# Fitting a minibinder to the helical face of a YdhR family protein

A binder for this site must cover nonpolar patches without stranding the polar groups around them. The target, a YdhR family protein from Alphaproteobacteria, presents a mostly helical surface where alanines, an isoleucine and a tryptophan lie among amides and charged side chains. All structures and binding outcomes here come from computation, not measurement.

Target sequence: MPLPLNMEIIDMAIILQVNYTPSAQQDQQSDAARIESAENIAKNVAGLQWKVWISNTTEKLRGGIYLFDDLDSAKAWGEGNLRERLAAGGGTNISITYFEANEKLSAITRATFSKSAIAA

Starting binder, 75 residues: MEKELIKEMKELYALLNKIEVTPEEQEAYSQIVAKFDNILINASNGKASPEELEEAIEELKKTIAALEEKLKKQQ

The predicted pose of the binder on its target:
């Protein structure tokens, strides 16, 4: 058995926060297109436990709050081609930020941190 | 080879997103954009074969040409 890296043999769950100012095209994206995207993301994005789709029409913000199993999977999403795809759609002010989730405190307030995310 | 296909698809995807469509066309356009966005997502996750990428590239080229032709007729 190799030397343990630390006593916290834990892949730290990562919250990825994405915000951007949507273009008119992105704002006019249909519900059918959004559902198709959500189904594909749920099926094909490695390490994703859940995503909350968020928007603020008053501040002209759109985005997502994602929970990933670890930093590697979060970075594969956030640093793969996400920024390029958002920019191609005309999005501006693109913000992609990674946070370590405090699982103990968050569980007390009923956040779910499992590889088998709650089936909707 | 796969990297070059992804690069070409990204370039075509950017061109697709610059096409302005009428409000009546917006629903269909949204679904087209989402389709190719999803293929790019899948490619980043190693879930798009070279054949699927080649087919997507050919479809993107045809779709862009069709939309551009349609816009010219509206002028």
């Amino acid at each position: 058995m190799p030397l343990p890296l630390n006593m916290e043999i834990i892949d730290m769950a990562i919250i990825l926060q994405v915000n951007y100012t949507p273009s008119a095209q992105q704002d006019q994206q249909s519900d059918a297109a959004r559902i198709e995207s959500a189904e594909n993301i749920a099926k094909n994005v490695a390490g994703l436990q859940w995503k909350v789709w968020i928007s603020n029409t008053t501040e002209k913000l759109r985005g997502g709050i994602y929970l990933f199993d670890d930093l590697d999977s979060a970075k594969a999403w956030g640093e793969g081609n996400l920024r390029e795809r958002l920019a191609a759609g005309g999005g501006t002010n693109i913000s992609i930020t990674y946070f370590e989730a405090n699982e103990k405190l968050s569980a007390i307030t009923r956040a779910t941190f499992s590889k088998s995310a709650i089936a909707a | 080879m796969e990297k070059e296909l992804i690069k070409e698809m990204k370039e075509l995807y950017a061109l697709l997103n610059k096409i302005e469509v009428t409000p009546e066309e917006q629903e269909a356009y949204s679904q087209i954009v989402a389709k190719f966005d999803n293929i790019l997502i899948n490619a980043s996750n190693g879930k798009a074969s070279p054949e699927e990428l080649e087919e997507a590239i050919e479809e993107l080229k045809k779709t862009i040409a069709a939309l551009e032709e349609k816009l010219k007729k509206q002028q």

Each mutant is compared with the parent, the best design so far. Substitutions are always in the binder.

## 1. Tyr13Phe

Tyr13Phe, in helix 1, leaves predicted affinity about the same. Either ring rests against target Arg85 and Ala88, and binder Lys10 adds a contact with target Asn81. The tyrosine hydroxyl appears dispensable. The parent is retained.

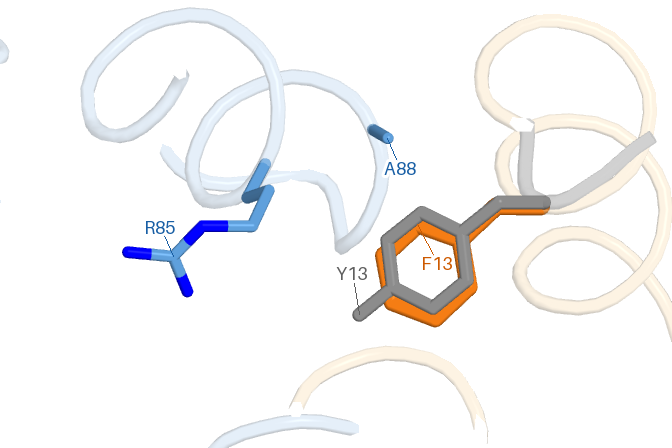
Tyr13Phe beside target Arg85 and Ala88, with the old side chain gray, the new one orange and target residues blue. These views use one predicted model apiece and draw its polar contacts as dashes; the discussion ignores those that don't recur across predictions.

## 2. Ser30Gly and Ser44Thr

With Ser30Gly and Ser44Thr, both in helix 2, the design is less likely to bind, by the model. Glycine gives up the serine's packing on target Gln29, while threonine touches target Asn81 without the former hydrogen bond. Binder Glu27 and Ala34 also lose their hold on target Ser30 and Ala33, respectively. Either substitution could be responsible, and neither is kept.

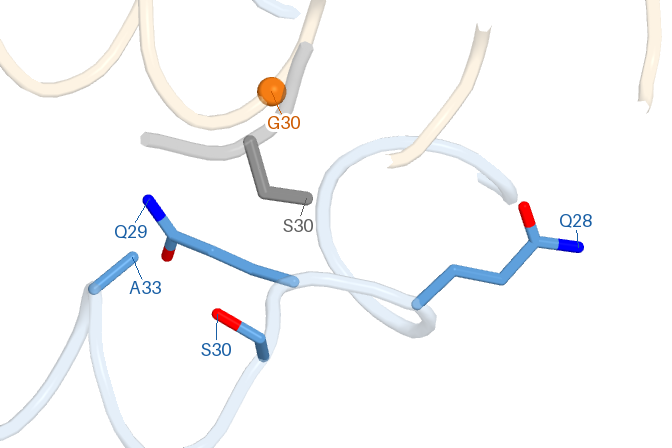
Ser30Gly near target Gln28, Gln29, Ser30 and Ala33.

## 3. Tyr13Asp

Tyr13Asp sharply lowers predicted affinity. The model cannot place this mutant reliably on the target. Although aspartate might seem a partner for target Arg85, it is short and costly to shield from water, and probably cannot replace a ring covering target Ala88.

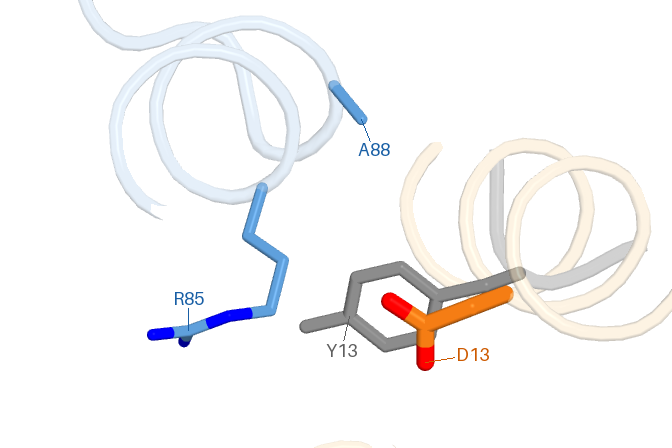
Tyr13Asp with target Arg85 and Ala88.

## 4. Tyr13His and Asn45Ser

The predicted effect of Tyr13His with Asn45Ser is strongly negative, and no dependable binding arrangement emerges. Histidine is smaller and more polar than the ring it replaces. Serine, in helix 2, may be too short to reproduce the asparagine's hydrogen bond to the backbone of target Ala46. The two effects cannot be separated.

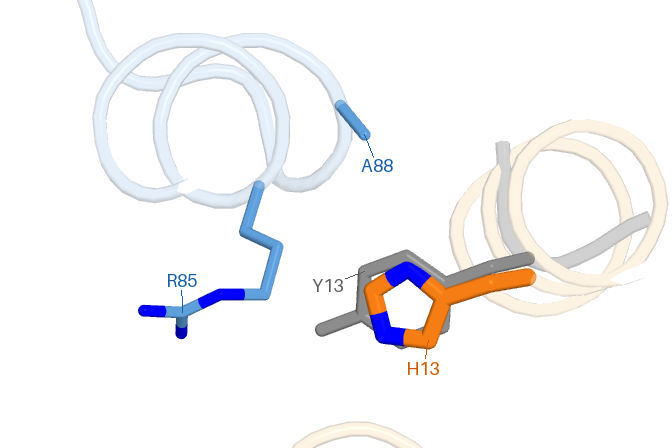
Tyr13His alongside target Arg85 and Ala88.

## 5. Tyr29Gln, Gln31Thr, Ala34Leu and Ile41Met

Predicted affinity is lower with Tyr29Gln, Gln31Thr, Ala34Leu and Ile41Met, all in helix 2. Glutamine only grazes target Gln25, where tyrosine packed and hydrogen bonded, and position 31 remains marginal. Binder Glu27 loses its bond to target Ser30.

Leucine reaches beyond target Ala33 to Gln29 and Arg34, and methionine adds target Asn40 and Ile41 to the contacts with Trp77 and Arg85. Touching more residues evidently does not guarantee a better fit, and the parent stands.

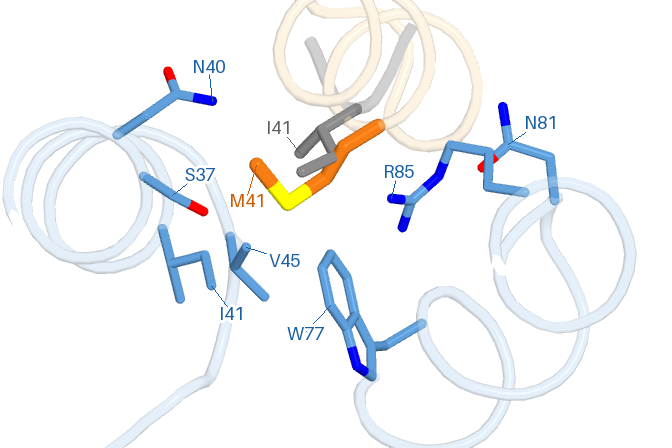
Ile41Met among target Ser37, Asn40, Ile41, Val45, Trp77, Asn81 and Arg85.

## 6. Tyr13His and Lys47Arg

Combining Tyr13His with Lys47Arg makes binding much less likely, by the model, and leaves the binder's position uncertain. In the parent, Lys47 lies in a loop against target Asn44, and arginine preserves its charge. Histidine, shared with mutant 4, is the likelier cause, although it is never tested alone.

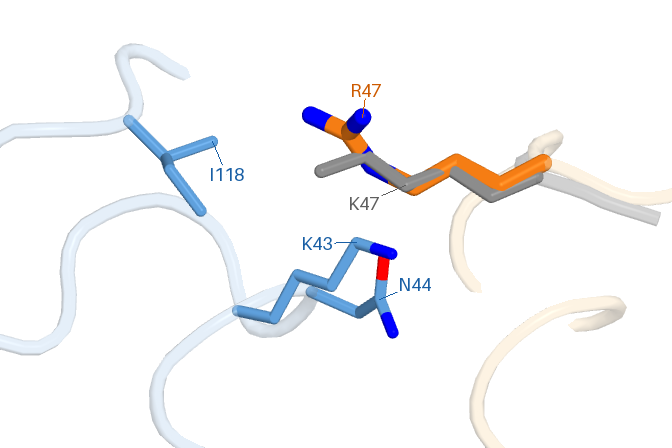
Lys47Arg near target Lys43, Asn44 and Ile118.

## 7. Ala34Arg and Ile41Arg

Ala34Arg with Ile41Arg gives far lower predicted affinity, with no trustworthy model of the complex. The parent's alanine meets target Ala33, and its isoleucine meets target Trp77 and Arg85. Long, charged side chains could crowd both places, and one at position 41 might also repel that arginine.

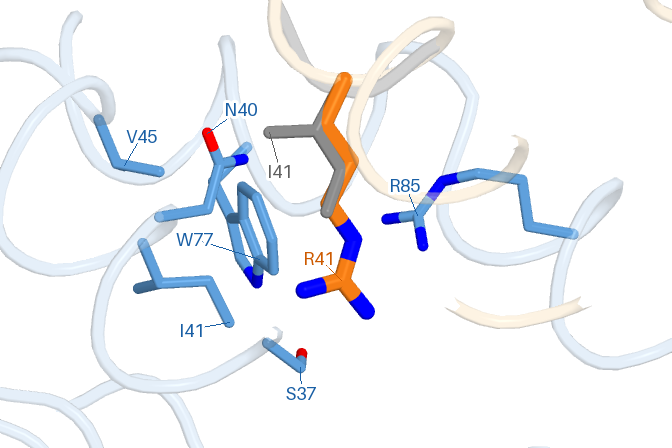
Ile41Arg overlaid on the parent's pose, with target Ser37, Asn40, Ile41, Val45, Trp77 and Arg85.

## 8. Leu40Phe

Leu40Phe, in helix 2, has a large negative predicted effect. The parent's leucine packs on target Arg85 while its backbone hydrogen bonds to target Asn81, but the mutant finds no convincing placement. Both side chains are hydrophobic, so shape is the probable problem: a rigid ring may not fit where the backbone approaches so closely.

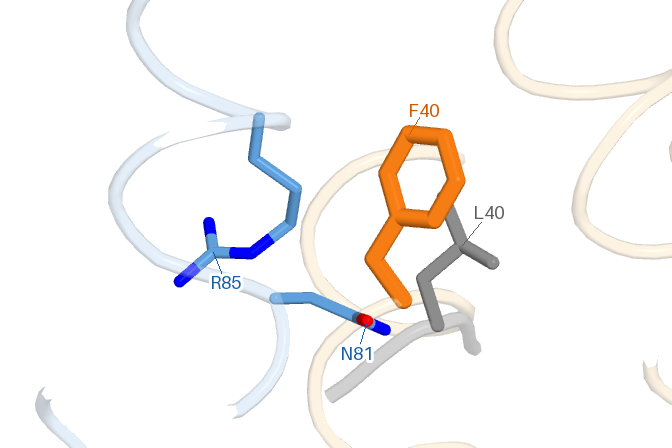
Leu40Phe next to target Asn81 and Arg85.

## 9. Tyr13Lys and Gln26Ser

By the model, the mutant carrying Tyr13Lys and Gln26Ser is far less likely to bind, and its docking is unresolved. Lysine replaces the ring with a positive charge near target Arg85. Serine shortens a helix 2 side chain that leaned on target Gln28. The earlier mutants point toward position 13, without clearing the serine.

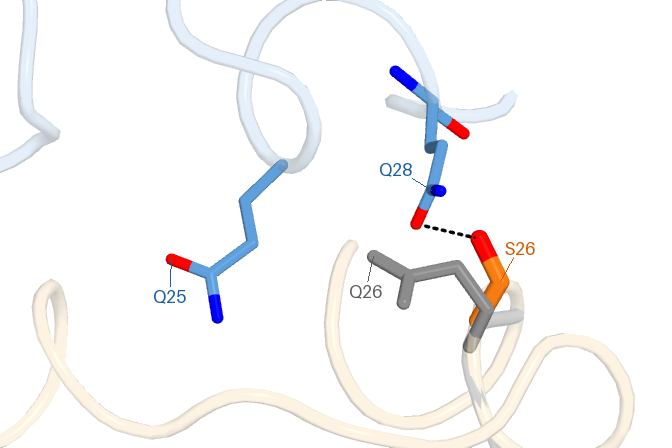
Gln26Ser beside target Gln25 and Gln28.

## 10. Asp37Pro

Predicted affinity falls steeply with Asp37Pro, and no reliable complex results. The aspartate packs against target Arg85 and forms a salt bridge with it. Proline removes that charge and, lacking a backbone NH, probably distorts helix 2 as well, so the loss cannot be assigned to the salt bridge alone.

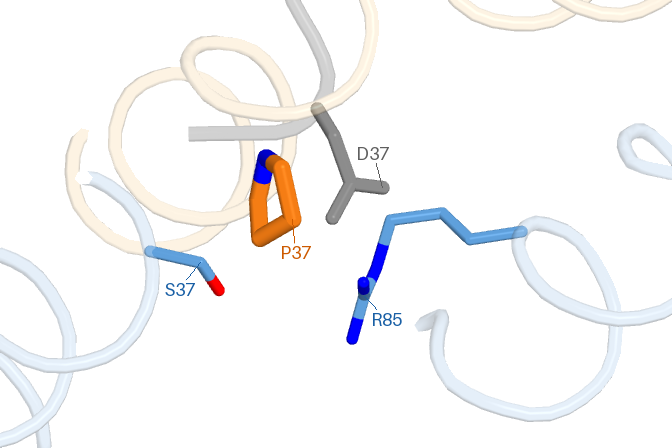
Asp37Pro superimposed on the parent's pose, with target Ser37 and Arg85.

## 11. Tyr29Phe and Glu59Asp

Tyr29Phe with Glu59Asp gives higher predicted affinity. Phenylalanine still packs on target Gln25 but cannot hydrogen bond to it, which suggests that the ring matters more than the hydroxyl. Position 59, in helix 3, has no lasting target contact before or after. The contacts do not explain the gain. This mutant becomes the parent.

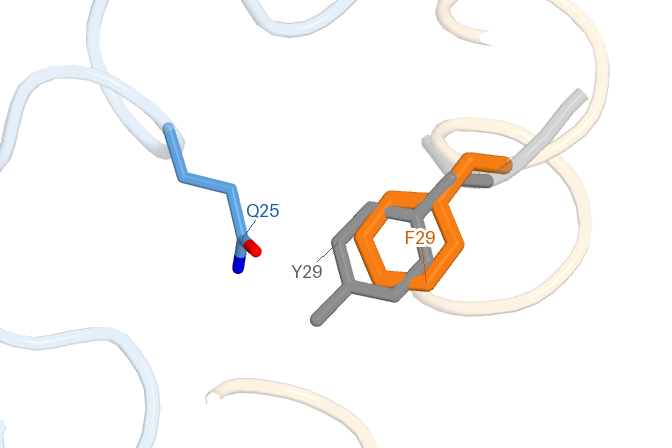
Tyr29Phe against target Gln25.

## 12. Gln31Tyr, Asn42Gln, Asn45Thr and Lys47Asn

Together, Gln31Tyr, Asn42Gln, Asn45Thr and Lys47Asn have a negative predicted effect. Tyrosine gains packing on target Ala33 and a hydrogen bond to Glu36, while Asn47 bonds to the backbone of target Asn44. Binder Val33 and Asn38 also gain contacts.

However, Gln42 keeps the hydrogen bond to target Asn40 but lets go of Asn44. Thr45 packs on target Asn44 and Val45 without bonding to the Ala46 backbone. These losses may outweigh the gains, and the substitutions are discarded.

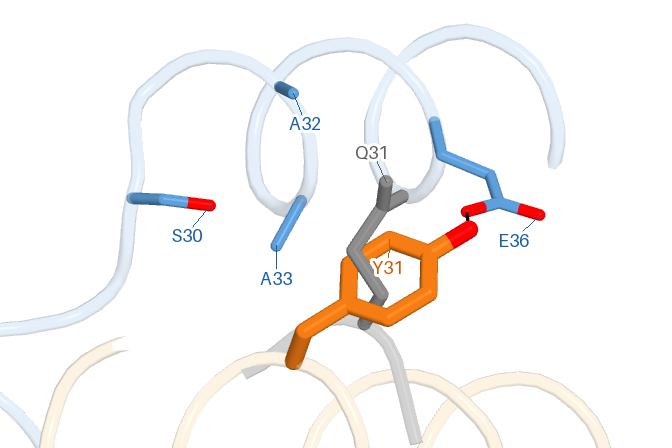
Gln31Tyr near target Ser30, Ala32, Ala33 and Glu36.

## 13. Asn45Gln

Asn45Gln alone makes the design more likely to bind, by the model. Glutamine preserves the hydrogen bond to the backbone of target Ala46 and adds packing on target Val45, plausibly through its extra methylene. Binder Ile41 now touches target Ile41, although binder Asn38 loses its bond to target Asn40. Gln45 is carried forward.

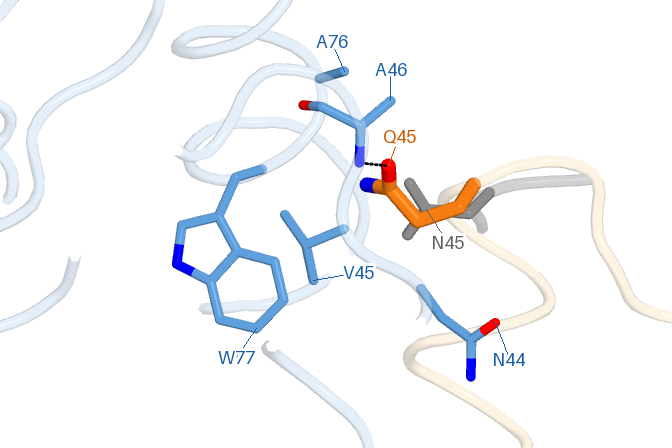
Asn45Gln with target Asn44, Val45, Ala46, Ala76 and Trp77.

## 14. Lys10Ile, Pro23Glu, Gln31Arg and Ala34Val

The predicted effect of Lys10Ile, Pro23Glu, Gln31Arg and Ala34Val is positive. Arginine turns a glancing contact into packing and a salt bridge with target Glu36. Valine extends from target Ala33 to Glu36 and Ser37, perhaps filling space that alanine left. In helix 1, isoleucine still packs on target Glu84 but forfeits the lysine's salt bridge. Position 23 stays off the interface.

Elsewhere, binder Glu27 and Asn38 regain their hydrogen bonds, binder Ala14 meets target Ala88, and binder Tyr13 leaves target Arg85. No substitution can be credited individually, and all four pass into the new parent.

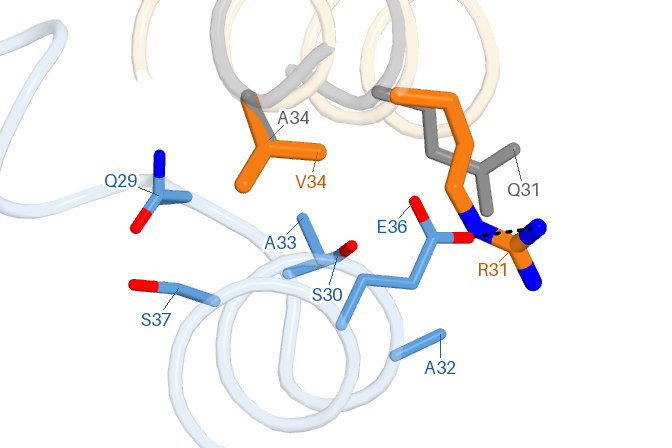
Ala34Val and Gln31Arg facing target Gln29, Ser30, Ala32, Ala33, Glu36 and Ser37.

## 15. Asn17Gln and Ile41Phe

Predicted affinity is much lower with Asn17Gln and Ile41Phe. In helix 1, glutamine keeps contact with target Gly89 but loses Ala88 and the hydrogen bond to Gln25. Phenylalanine stays on target Trp77 but trades Ile41 and Arg85 for Asn40, Asn44 and Val45.

Despite some new packing elsewhere, binder Asn42 detaches from target Asn44, and binder Arg31 no longer packs on target Glu36. The ring may be displacing its neighbors, though the glutamine could matter as much. Neither is kept.

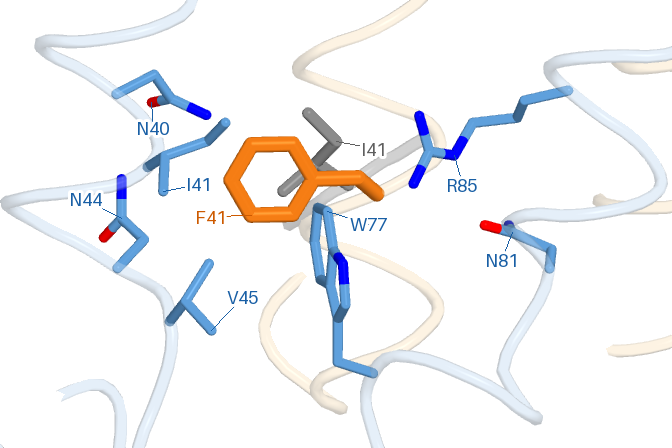
Ile41Phe among target Asn40, Ile41, Asn44, Val45, Trp77, Asn81 and Arg85.

## 16. Phe29Tyr and Arg31Gly

Phe29Tyr with Arg31Gly leaves predicted affinity essentially unchanged. Tyrosine restores the hydrogen bond to target Gln25, glycine abandons the salt bridge to target Glu36, and binder Glu27 loses its bond to target Ser30. The effects may cancel, or each may be small, but the salt bridge appears not to be essential. The parent is retained.

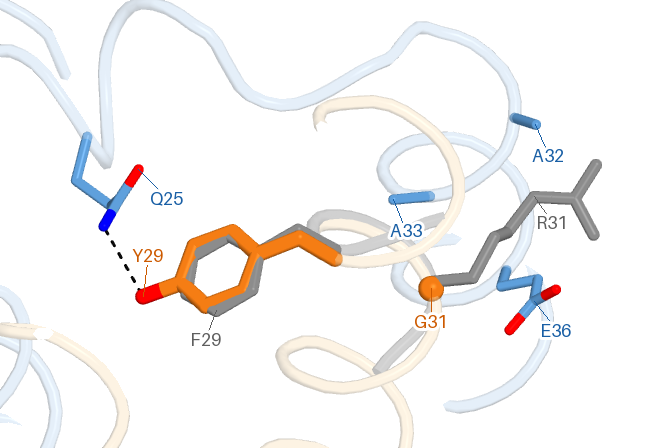
Arg31Gly and Phe29Tyr with target Gln25, Ala32, Ala33 and Glu36.

## The final design

Mutant 14 is the best overall, with far higher predicted affinity than the start and a confidently modelled interface. It carries Lys10Ile, Pro23Glu, Tyr29Phe, Gln31Arg, Ala34Val, Asn45Gln and Glu59Asp.

Final sequence: MEKELIKEMIELYALLNKIEVTEEEQEAFSRIVVKFDNILINASQGKASPEELEEAIEDLKKTIAALEEKLKKQQ

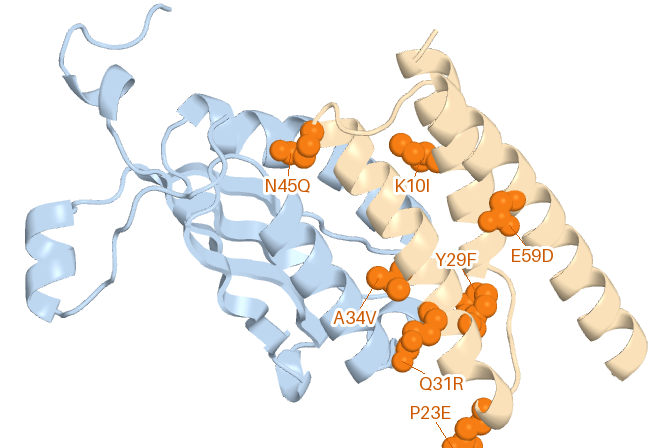
The final complex, with the target pale blue, the binder pale orange and side chains that differ from the start as orange spheres.

## What this target wants

The predictions favor an interface carried by helix 2 and supported by helix 1. Around target Arg85, they favor binder Asp37 for the salt bridge, Leu40 for close packing, and Ile41, which also reaches target Trp77. Binder position 13 suits tyrosine or phenylalanine over target Ala88, and position 29 suits the same rings against target Gln25.

The polar surroundings call for amides of suitable length: binder Asn17 for target Gln25, binder Asn38 and Asn42 for target Asn40 and Asn44, and binder Gln45 for target Val45 and the Ala46 backbone. Gln45 is the only gain isolated by a single substitution. Binder Val34 and Arg31 fit near target Glu36, but are supported only in combination.

The predictions argue against aspartate at binder position 13, proline at 37 and phenylalanine at 40. On less direct evidence, they also disfavor histidine or lysine at 13, arginine or phenylalanine at 41, and changes that sacrifice hydrogen bonds to the target's Asn44, Ala46 and Asn81.